The starting design is an 86-residue minibinder that lays one strand alongside a strand of its target and rests its helices on the surfaces nearby. The target is a HicB family antitoxin from a type II toxin-antitoxin system of Acidobacteriota, possibly a single domain of that protein.

Target sequence: MKKKLEYYLKLPYTLLVHRAADGVYEVSIAELDGCLSHGTTLEEALSMIEDAKRCWIEANLEAGDPIPKPDREYLTAMLELYDLHLARQQAV

Starting binder sequence: QSFIERLKEKVKNGPSRDELDKKAEEFFAELGLELEVLQMPKGEGKTSIYILDDPNVTFGEFQKMRKVFPLYARLGEDAEEFLKNQ

In silico complex, binder last:
Amino acid sequence: MKKKLEYYLKLPYTLLVHRAADGVYEVSIAELDGCLSHGTTLEEALSMIEDAKRCWIEANLEAGDPIPKPDREYLTAMLELYDLHLARQQAV
Amino acid sequence: QSFIERLKEKVKNGPSRDELDKKAEEFFAELGLELEVLQMPKGEGKTSIYILDDPNVTFGEFQKMRKVFPLYARLGEDAEEFLKNQ
Repeated sequence: MKKKLEYYLKLPYTLLVHRAADGVYEVSIAELDGCLSHGTTLEEALSMIEDAKRCWIEANLEAGDPIPKPDREYLTAMLELYDLHLARQQAV
Repeated sequence: QSFIERLKEKVKNGPSRDELDKKAEEFFAELGLELEVLQMPKGEGKTSIYILDDPNVTFGEFQKMRKVFPLYARLGEDAEEFLKNQ
């Protein structure tokens, strides 16, 4: 688990930053659904997203759930899963 | 052969991360939104930071736009058919 965690932590995930109407910065990791942070400053929000990423990945590793990879690799994996799903349906 | 095989080829032969980031700025601009993109070193590659400071767009809408944008950028016209089957 520790080696797998470090592998994912190094991947170049995309960060999304949005400033809400009340001035709070909201950050997410685009490829990791539900991996969110916020802060009253951009620096705080960006610092907090790194902790959120670690927690997100640790929880999914412990659950045995798949962990998405960034962008192109994510799309390739989604298409391969979709292809396998279609093949299973047609095999009936 | 099939639709899925054509999509796999488009993803494999599609734009690089740098090209996608540039296209993202254009995509958001066509929607009337000013996206700022920063890049920082990460491991052996780089990570992208997409910044949208616009009170008329919710965070949820921003996340949704970012989720579908790479599909359109890589799959073009086939993106709508793929999304319809999700």

All structures and outcomes described here are computed from models of the interface, not measured.

The binder's second strand, from Ser48 to Leu52, makes backbone hydrogen bonds with target Leu15 and Val17. Its third helix covers the target's sheet around Leu16, with Arg66 and Lys67 forming salt bridges to target Glu31 and Asp33. The first and fourth helices meet a target helix bearing Leu75, Leu79 and Tyr82, while the second approaches target Asp71. Each trial alters the working design, the best found up to that point.

## Trial 1: Asn85Ser + Gln86Val

At the binder's C-terminus, Asn85 rests against target Tyr82, and Gln86 grazes target Met78 and Tyr82. With both replaced, predicted affinity is about the same, and the starting design stays. Ser85 hydrogen-bonds to the tyrosine and Val86 leans on it, apparently an even trade at the edge of the interface.

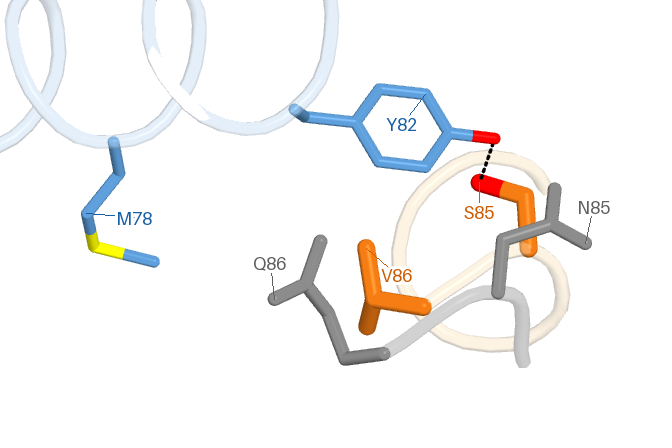
Asn85Ser + Gln86Val beside target Met78 and Tyr82, with old side chains in gray, new ones in orange and target residues in blue. The close-ups each come from a single predicted structure, whose polar contacts are dashed; the description keeps to bonds found in a majority of the models.

## Trial 2: Phe62Tyr

Phe62, in the binder's third helix, lies over target Leu16, Val17 and His18. Adding a hydroxyl is predicted to impair binding, so phenylalanine stays. Tyr62 keeps those neighbors and hydrogen-bonds to the backbone of target Val17, while binder Lys67 loses its salt bridge to target Asp33. The new bond may fail to repay the cost of taking a hydroxyl out of water.

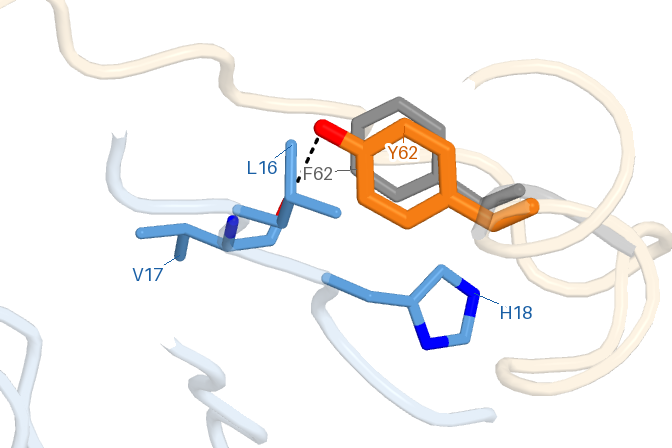
Phe62Tyr with target Leu16, Val17 and His18.

## Trial 3: Ile4Arg + Arg66Lys

Ile4, in the binder's first helix, touches target Tyr82, Asp83 and Leu86. Binder Arg66 lies across target Leu16 and Ala30, hydrogen-bonding to Thr14 and pairing with Glu31. Predicted affinity is lower, and both changes are dropped. Arg4 retains only target Tyr82, Lys66 loses the hydrogen bond and salt bridge, and binder Lys8 parts from target Asp83. Either change could be responsible.

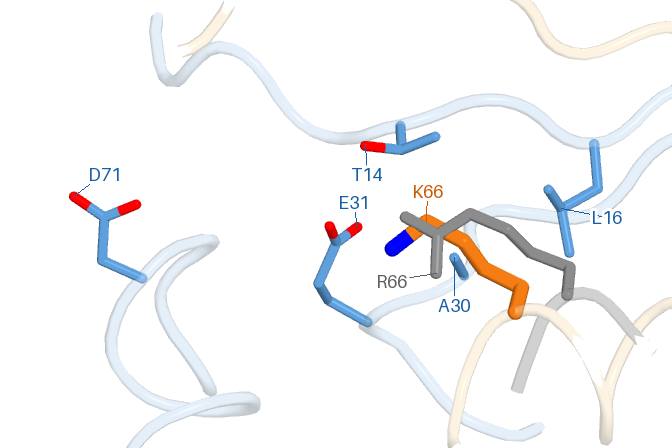
Arg66Lys with target Thr14, Leu16, Ala30, Glu31 and Asp71.

## Trial 4: Gln86Ala

The binder's terminal Gln86 only brushes target Met78 and Tyr82. Shortening it to alanine leaves predicted affinity essentially unchanged, and the change is not kept. Ala86 still skims the tyrosine, suggesting that this side chain contributes little.

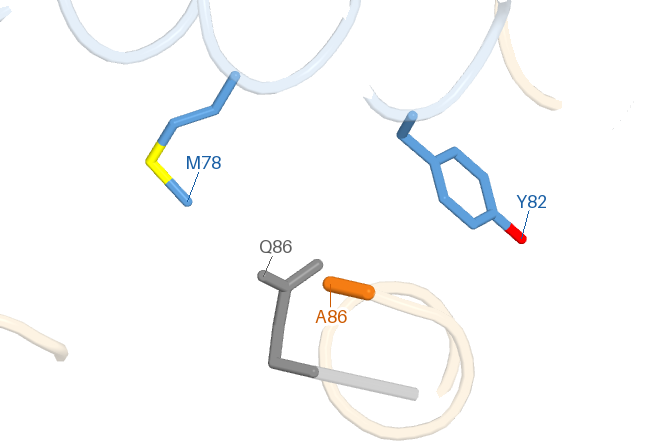
Gln86Ala near target Met78 and Tyr82.

## Trial 5: Lys42Leu + Phe62Val

Lys42, on the binder's first strand, hydrogen-bonds to the backbone of target Leu9, touches Lys10 and sits near the like charge of Lys53. Binder Phe62 covers target Leu16 through His18. Together the changes are predicted to impair binding severely, and they are discarded. The variant cannot be placed reliably on the target, so no contacts are available to apportion the loss.

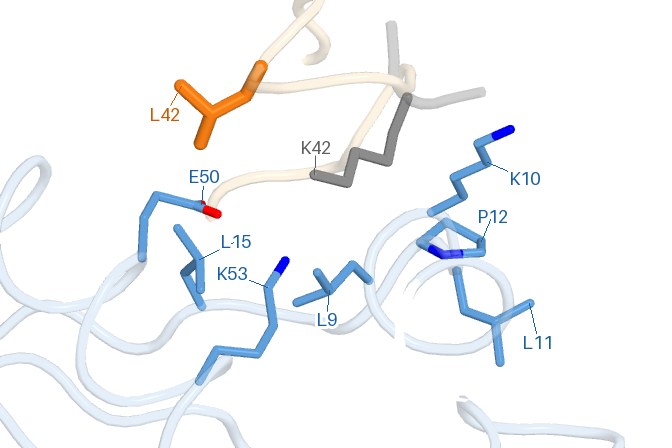
Lys42Leu, with the variant laid onto the earlier design's pose, near target residues including Leu9, Lys10, Glu50 and Lys53.

## Trial 6: Phe62Val

Here valine replaces the binder's ring over target Leu16, Val17 and His18 with no accompanying change. Predicted affinity is far lower, and Phe62 remains. Val62 no longer reaches target Val17, the pose shifts, and the binder's first helix loses contacts with target Leu79, Tyr82 and Asp83. A small, β-branched residue probably cannot fill the space that seats the binder. This change alone could account for trial 5.

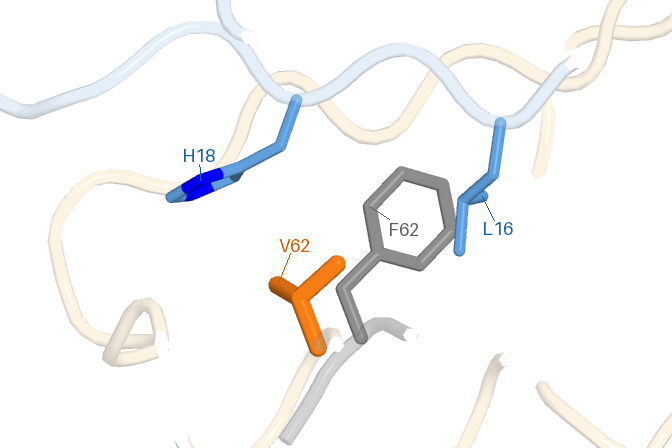
Phe62Val with target Leu16 and His18, the old binder laid onto the new pose.

## Trial 7: Ile49Phe

Ile49, on the binder's pairing strand, sits against target Leu15. Phenylalanine makes no appreciable difference to predicted affinity and is not adopted. The ring meets the same leucine, so the site seems to accept extra hydrophobic bulk without rewarding it.

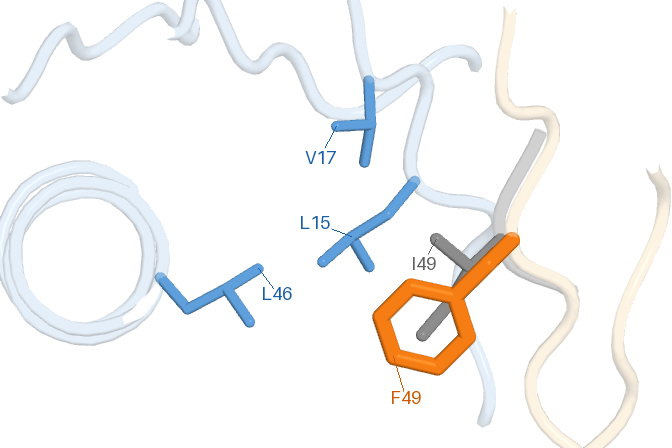
Ile49Phe with target Leu15, Val17 and Leu46.

## Trial 8: Arg17Lys

From the binder's second helix, Arg17 hydrogen-bonds to the backbone of target Pro12 and forms a salt bridge with Asp71. Lysine is predicted to improve binding and enters the working design. Lys17 lies against target Pro12 and Asp71, hydrogen-bonds to Thr14 and makes a backbone hydrogen bond with Asp71. The slimmer side chain may fit this polar junction more easily in the present setting, while keeping the positive charge.

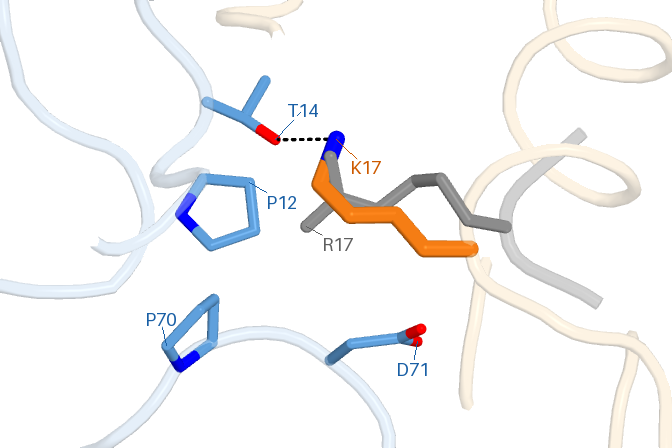
Arg17Lys with target Pro12, Thr14, Pro70 and Asp71.

## Trial 9: Arg74Phe

In the working design, Arg74 of the binder's third helix pairs with target Asp71 and touches Leu75, but also lies against the positively charged target Arg72. Predicted affinity is higher with phenylalanine, which is carried forward. The ring contacts all of these residues, and target Asp71 gains a salt bridge from binder Arg66 and a contact with binder Leu20. The likely benefit is that nonpolar packing replaces a charge repulsion while the aspartate still finds a partner.

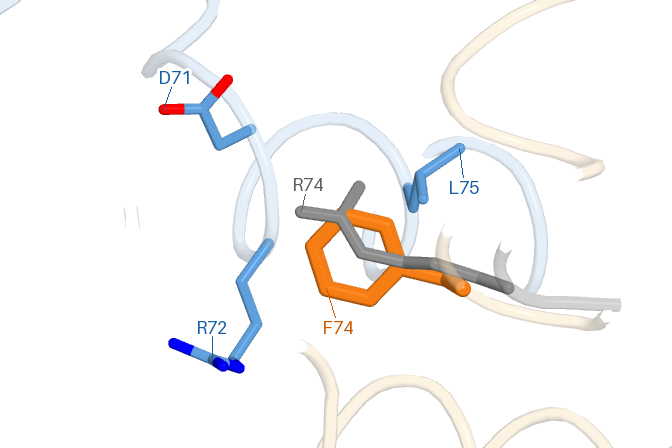
Arg74Phe with target Asp71, Arg72 and Leu75.

## Trial 10: Lys17Arg + Pro70Leu

Binder Lys17 now makes only glancing contact with target Pro12 and Asp71, and Pro70, in the binder's third helix, scarcely reaches target Leu75. The pair is predicted to improve binding, and both changes join the working design. Arg17 recovers its original hydrogen bond and salt bridge, while Leu70 settles against target Tyr74 and Leu75. Leucine plausibly adds buried surface and suits a helix better than proline, but neither change is tested alone in this setting.

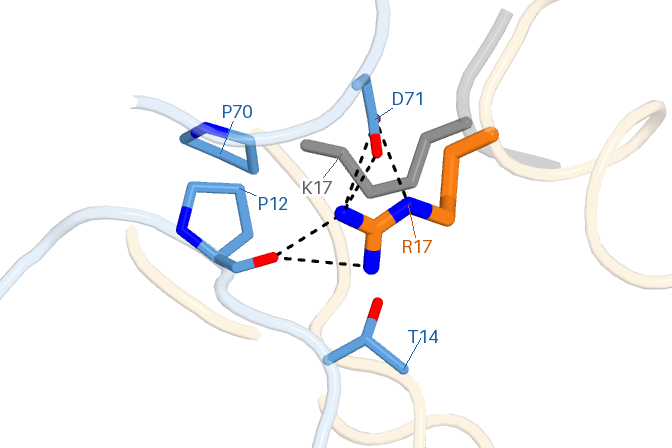
Lys17Arg with target Pro12, Thr14, Pro70 and Asp71.

## Trial 11: Leu31Lys + Glu44Asp

Neither Leu31, in the binder's second helix, nor Glu44, in the loop between its strands, has a lasting contact with the target. Predicted affinity holds level, and the working design is unaltered. The new side chains also stay off the interface, which probably explains the indifference.

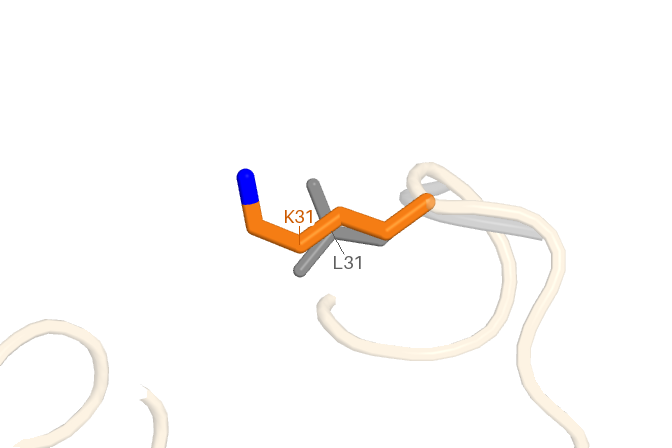
Leu31Lys, with no target residue close enough to draw.

## Trial 12: Glu77Asp

Glu77 belongs to the binder's fourth helix and has no regular partner on the target. The shorter acid gives much the same predicted affinity and is set aside. Asp77 preserves the charge and likewise finds no partner, and the contacts that shift elsewhere appear to balance out.

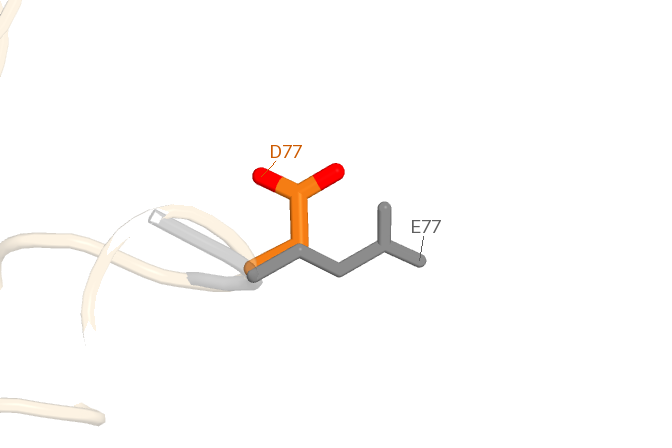
Glu77Asp, with no target residue within drawing range.

## Trial 13: Leu20Val

Leu20, in the binder's second helix, touches target Asp71. With valine, predicted affinity is lower, so leucine is retained. Val20 falls short of the target, and binder Phe74 also loses contact with Asp71. Leucine's extra length seems to support the packing around this aspartate.

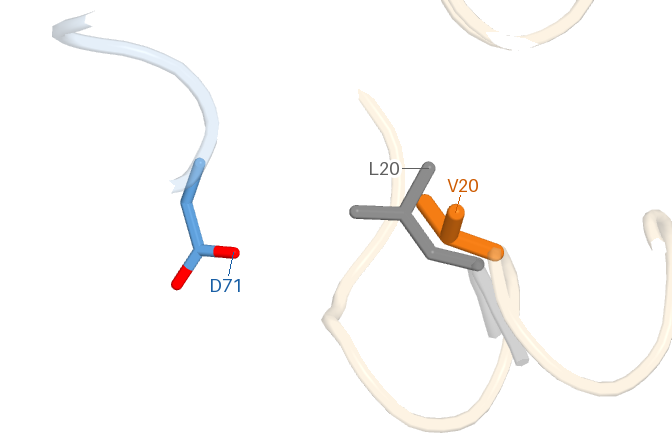
Leu20Val with target Asp71.

## Trial 14: Glu5His + Leu52Thr

Glu5, in the binder's first helix, does not engage the target, whereas binder Leu52 pairs through its backbone with target Val17. The changes have little effect on predicted affinity, and neither is kept. His5 remains unengaged. Thr52 extends the backbone pairing to target Arg19, but hydrogen bonds to target His18 and Arg72 disappear elsewhere, perhaps cancelling the gain.

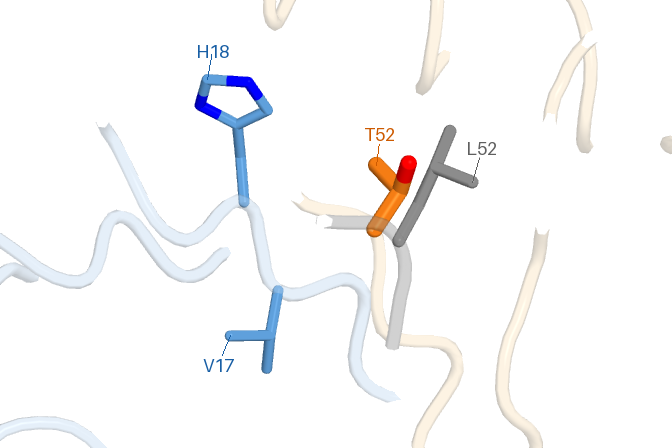
Leu52Thr with target Val17 and His18.

## Trial 15: Phe59Gly

Phe59, early in the binder's third helix, spreads across target Leu16, His18, Glu26, Val27 and Ser28. Removing the whole side chain leaves predicted affinity about where it was, and the working design keeps phenylalanine. Gly59 makes only a backbone hydrogen bond with target His18, while binder Ile4 and Val11 gain contact with target Leu79. The contacts do not readily explain why the ring can be spared.

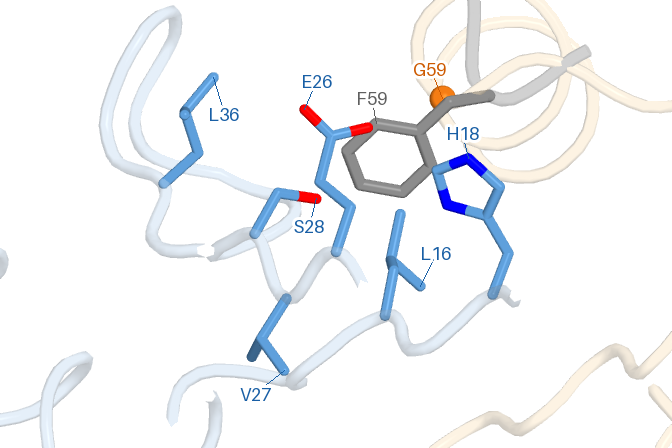
Phe59Gly with target Leu16, His18, Glu26, Val27, Ser28 and Leu36.

## Trial 16: Phe62Tyr

The change from trial 2 is now made in a binder carrying Leu70 and Phe74, where Phe62 touches target Leu16 and Val17. This time predicted affinity is roughly unchanged, and Phe62 stays. Tyr62 again hydrogen-bonds to the backbone of target Val17 and also reaches His18. The ring probably preserves the fit, while the hydroxyl brings no net benefit in either setting.

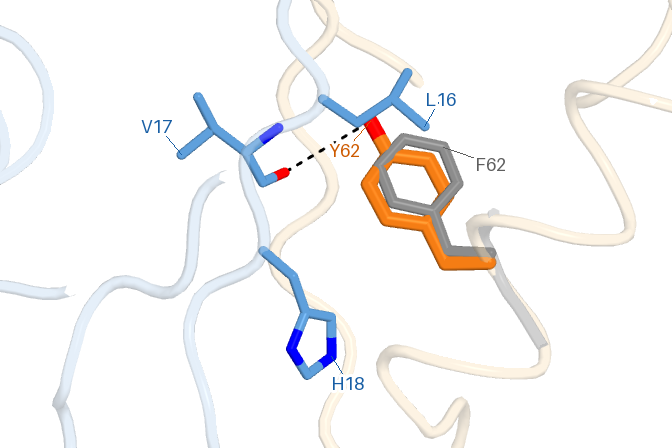
Phe62Tyr beside target Leu16, Val17 and His18.

## Trial 17: Lys42Leu + Gln63Met

Binder Lys42 engages target Leu9 and Lys10, close to Lys53. Gln63, in the binder's third helix, touches target Leu16 and hydrogen-bonds to Ser28. The pair is predicted to be about neutral for binding and is not carried forward. Leu42 moves to target Glu50, shedding both a hydrogen bond and a like-charge neighbor, and Met63 keeps only the contact with target Leu16. This tolerance further points to Phe62Val as the source of the loss in trial 5.

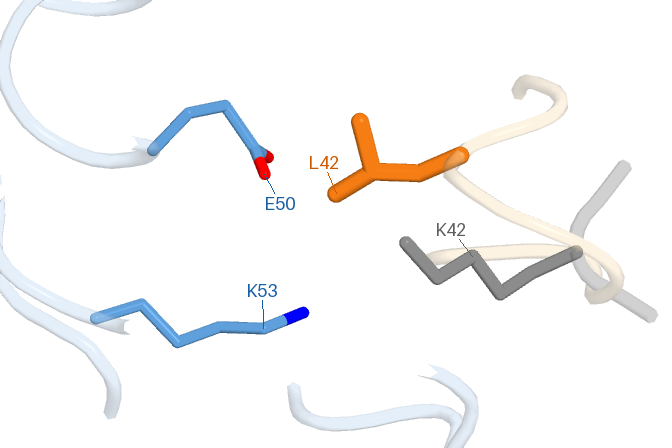
Lys42Leu with target Glu50 and Lys53, the old binder laid onto the new pose.

## Trial 18: Val11Ala + Phe74Leu

Val11, in the binder's first helix, contacts target Arg72 and Leu75 and makes a backbone hydrogen bond with the arginine. Binder Phe74 covers the same residues and target Asp71. Predicted affinity is much lower, and the changes are rejected. Ala11 retains only target Leu75, Leu74 misses target Asp71, and binder Leu70 comes away from target Leu75. Shrinking both side chains probably loosens the cluster around that leucine, though their shares cannot be separated.

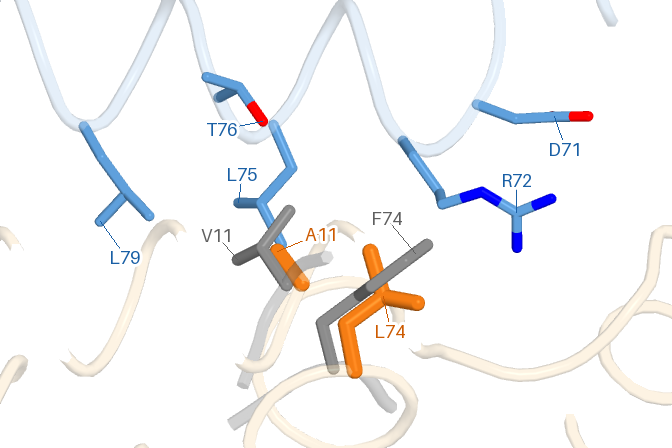
Val11Ala + Phe74Leu with target Asp71, Arg72, Leu75, Thr76 and Leu79.

## Trial 19: Val57Ile

Val57, in the loop before the binder's third helix, makes a backbone hydrogen bond with target His18. Isoleucine yields a similar predicted affinity, and the working design stands. Ile57 makes the same bond, as expected for an interaction that does not use the binder's side chain.

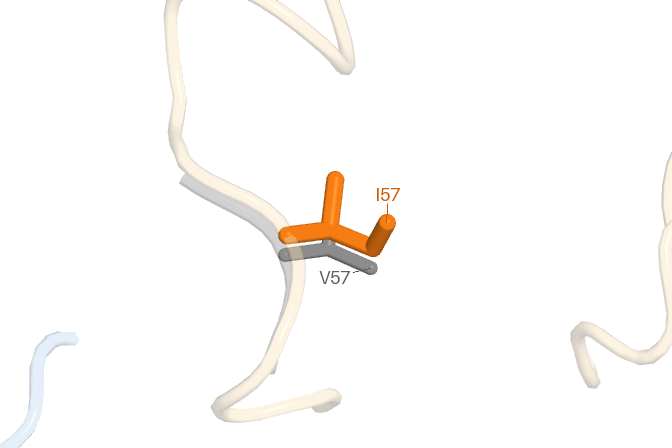
Val57Ile, with no target residue near enough to be shown.

## What the target wants from a binder

The best design overall is the one from trial 10, with a predicted affinity far higher than at the start and a confidently modelled interface. Because position 17 returns to arginine, its net changes are Pro70Leu + Arg74Phe.

Final binder sequence: QSFIERLKEKVKNGPSRDELDKKAEEFFAELGLELEVLQMPKGEGKTSIYILDDPNVTFGEFQKMRKVFLLYAFLGEDAEEFLKNQ

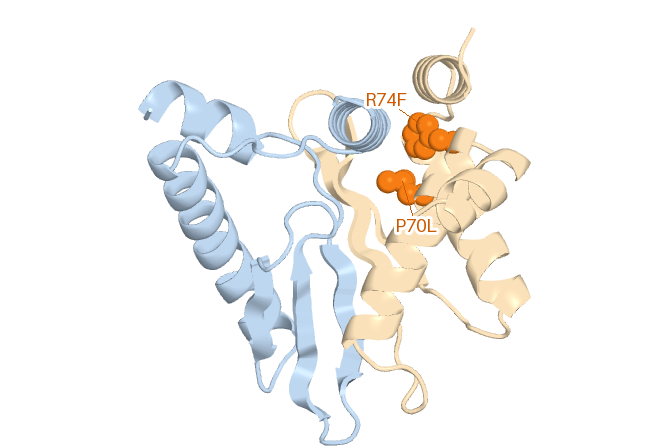
The whole final complex, with the target in pale blue, the binder in pale orange and side chains that differ from the start as orange spheres.

The predictions favor a binder that pairs a strand with target Leu15 through Val17 and covers that strand with an aromatic ring at binder position 62. Phenylalanine is preferred there, tyrosine is neutral at best, and valine is very costly. Contacts alone do not establish importance, since nearby Phe59 touches a broad surface yet can lose its ring with little predicted effect.

Around target Asp71, Arg72 and Leu75, the predictions favor hydrophobic side chains large enough to close the gap. Binder Phe74 and Leu20 are each supported by a single change, and Leu70 and Val11 only by paired changes. A positive residue at binder position 17 suits target Asp71, with the choice of lysine or arginine possibly depending on its neighbors. Binder Ile4, against the target helix, and Arg66, linked to target Thr14 and Glu31, are also worth preserving, although they are tested only together.

The models argue against placing a positive charge at binder position 74, beside target Arg72, and against shortening the side chains at position 62 or around target Asp71 and Leu75. They offer little reward for changes at the binder's C-terminus, away from the interface, or where only the backbone meets the target.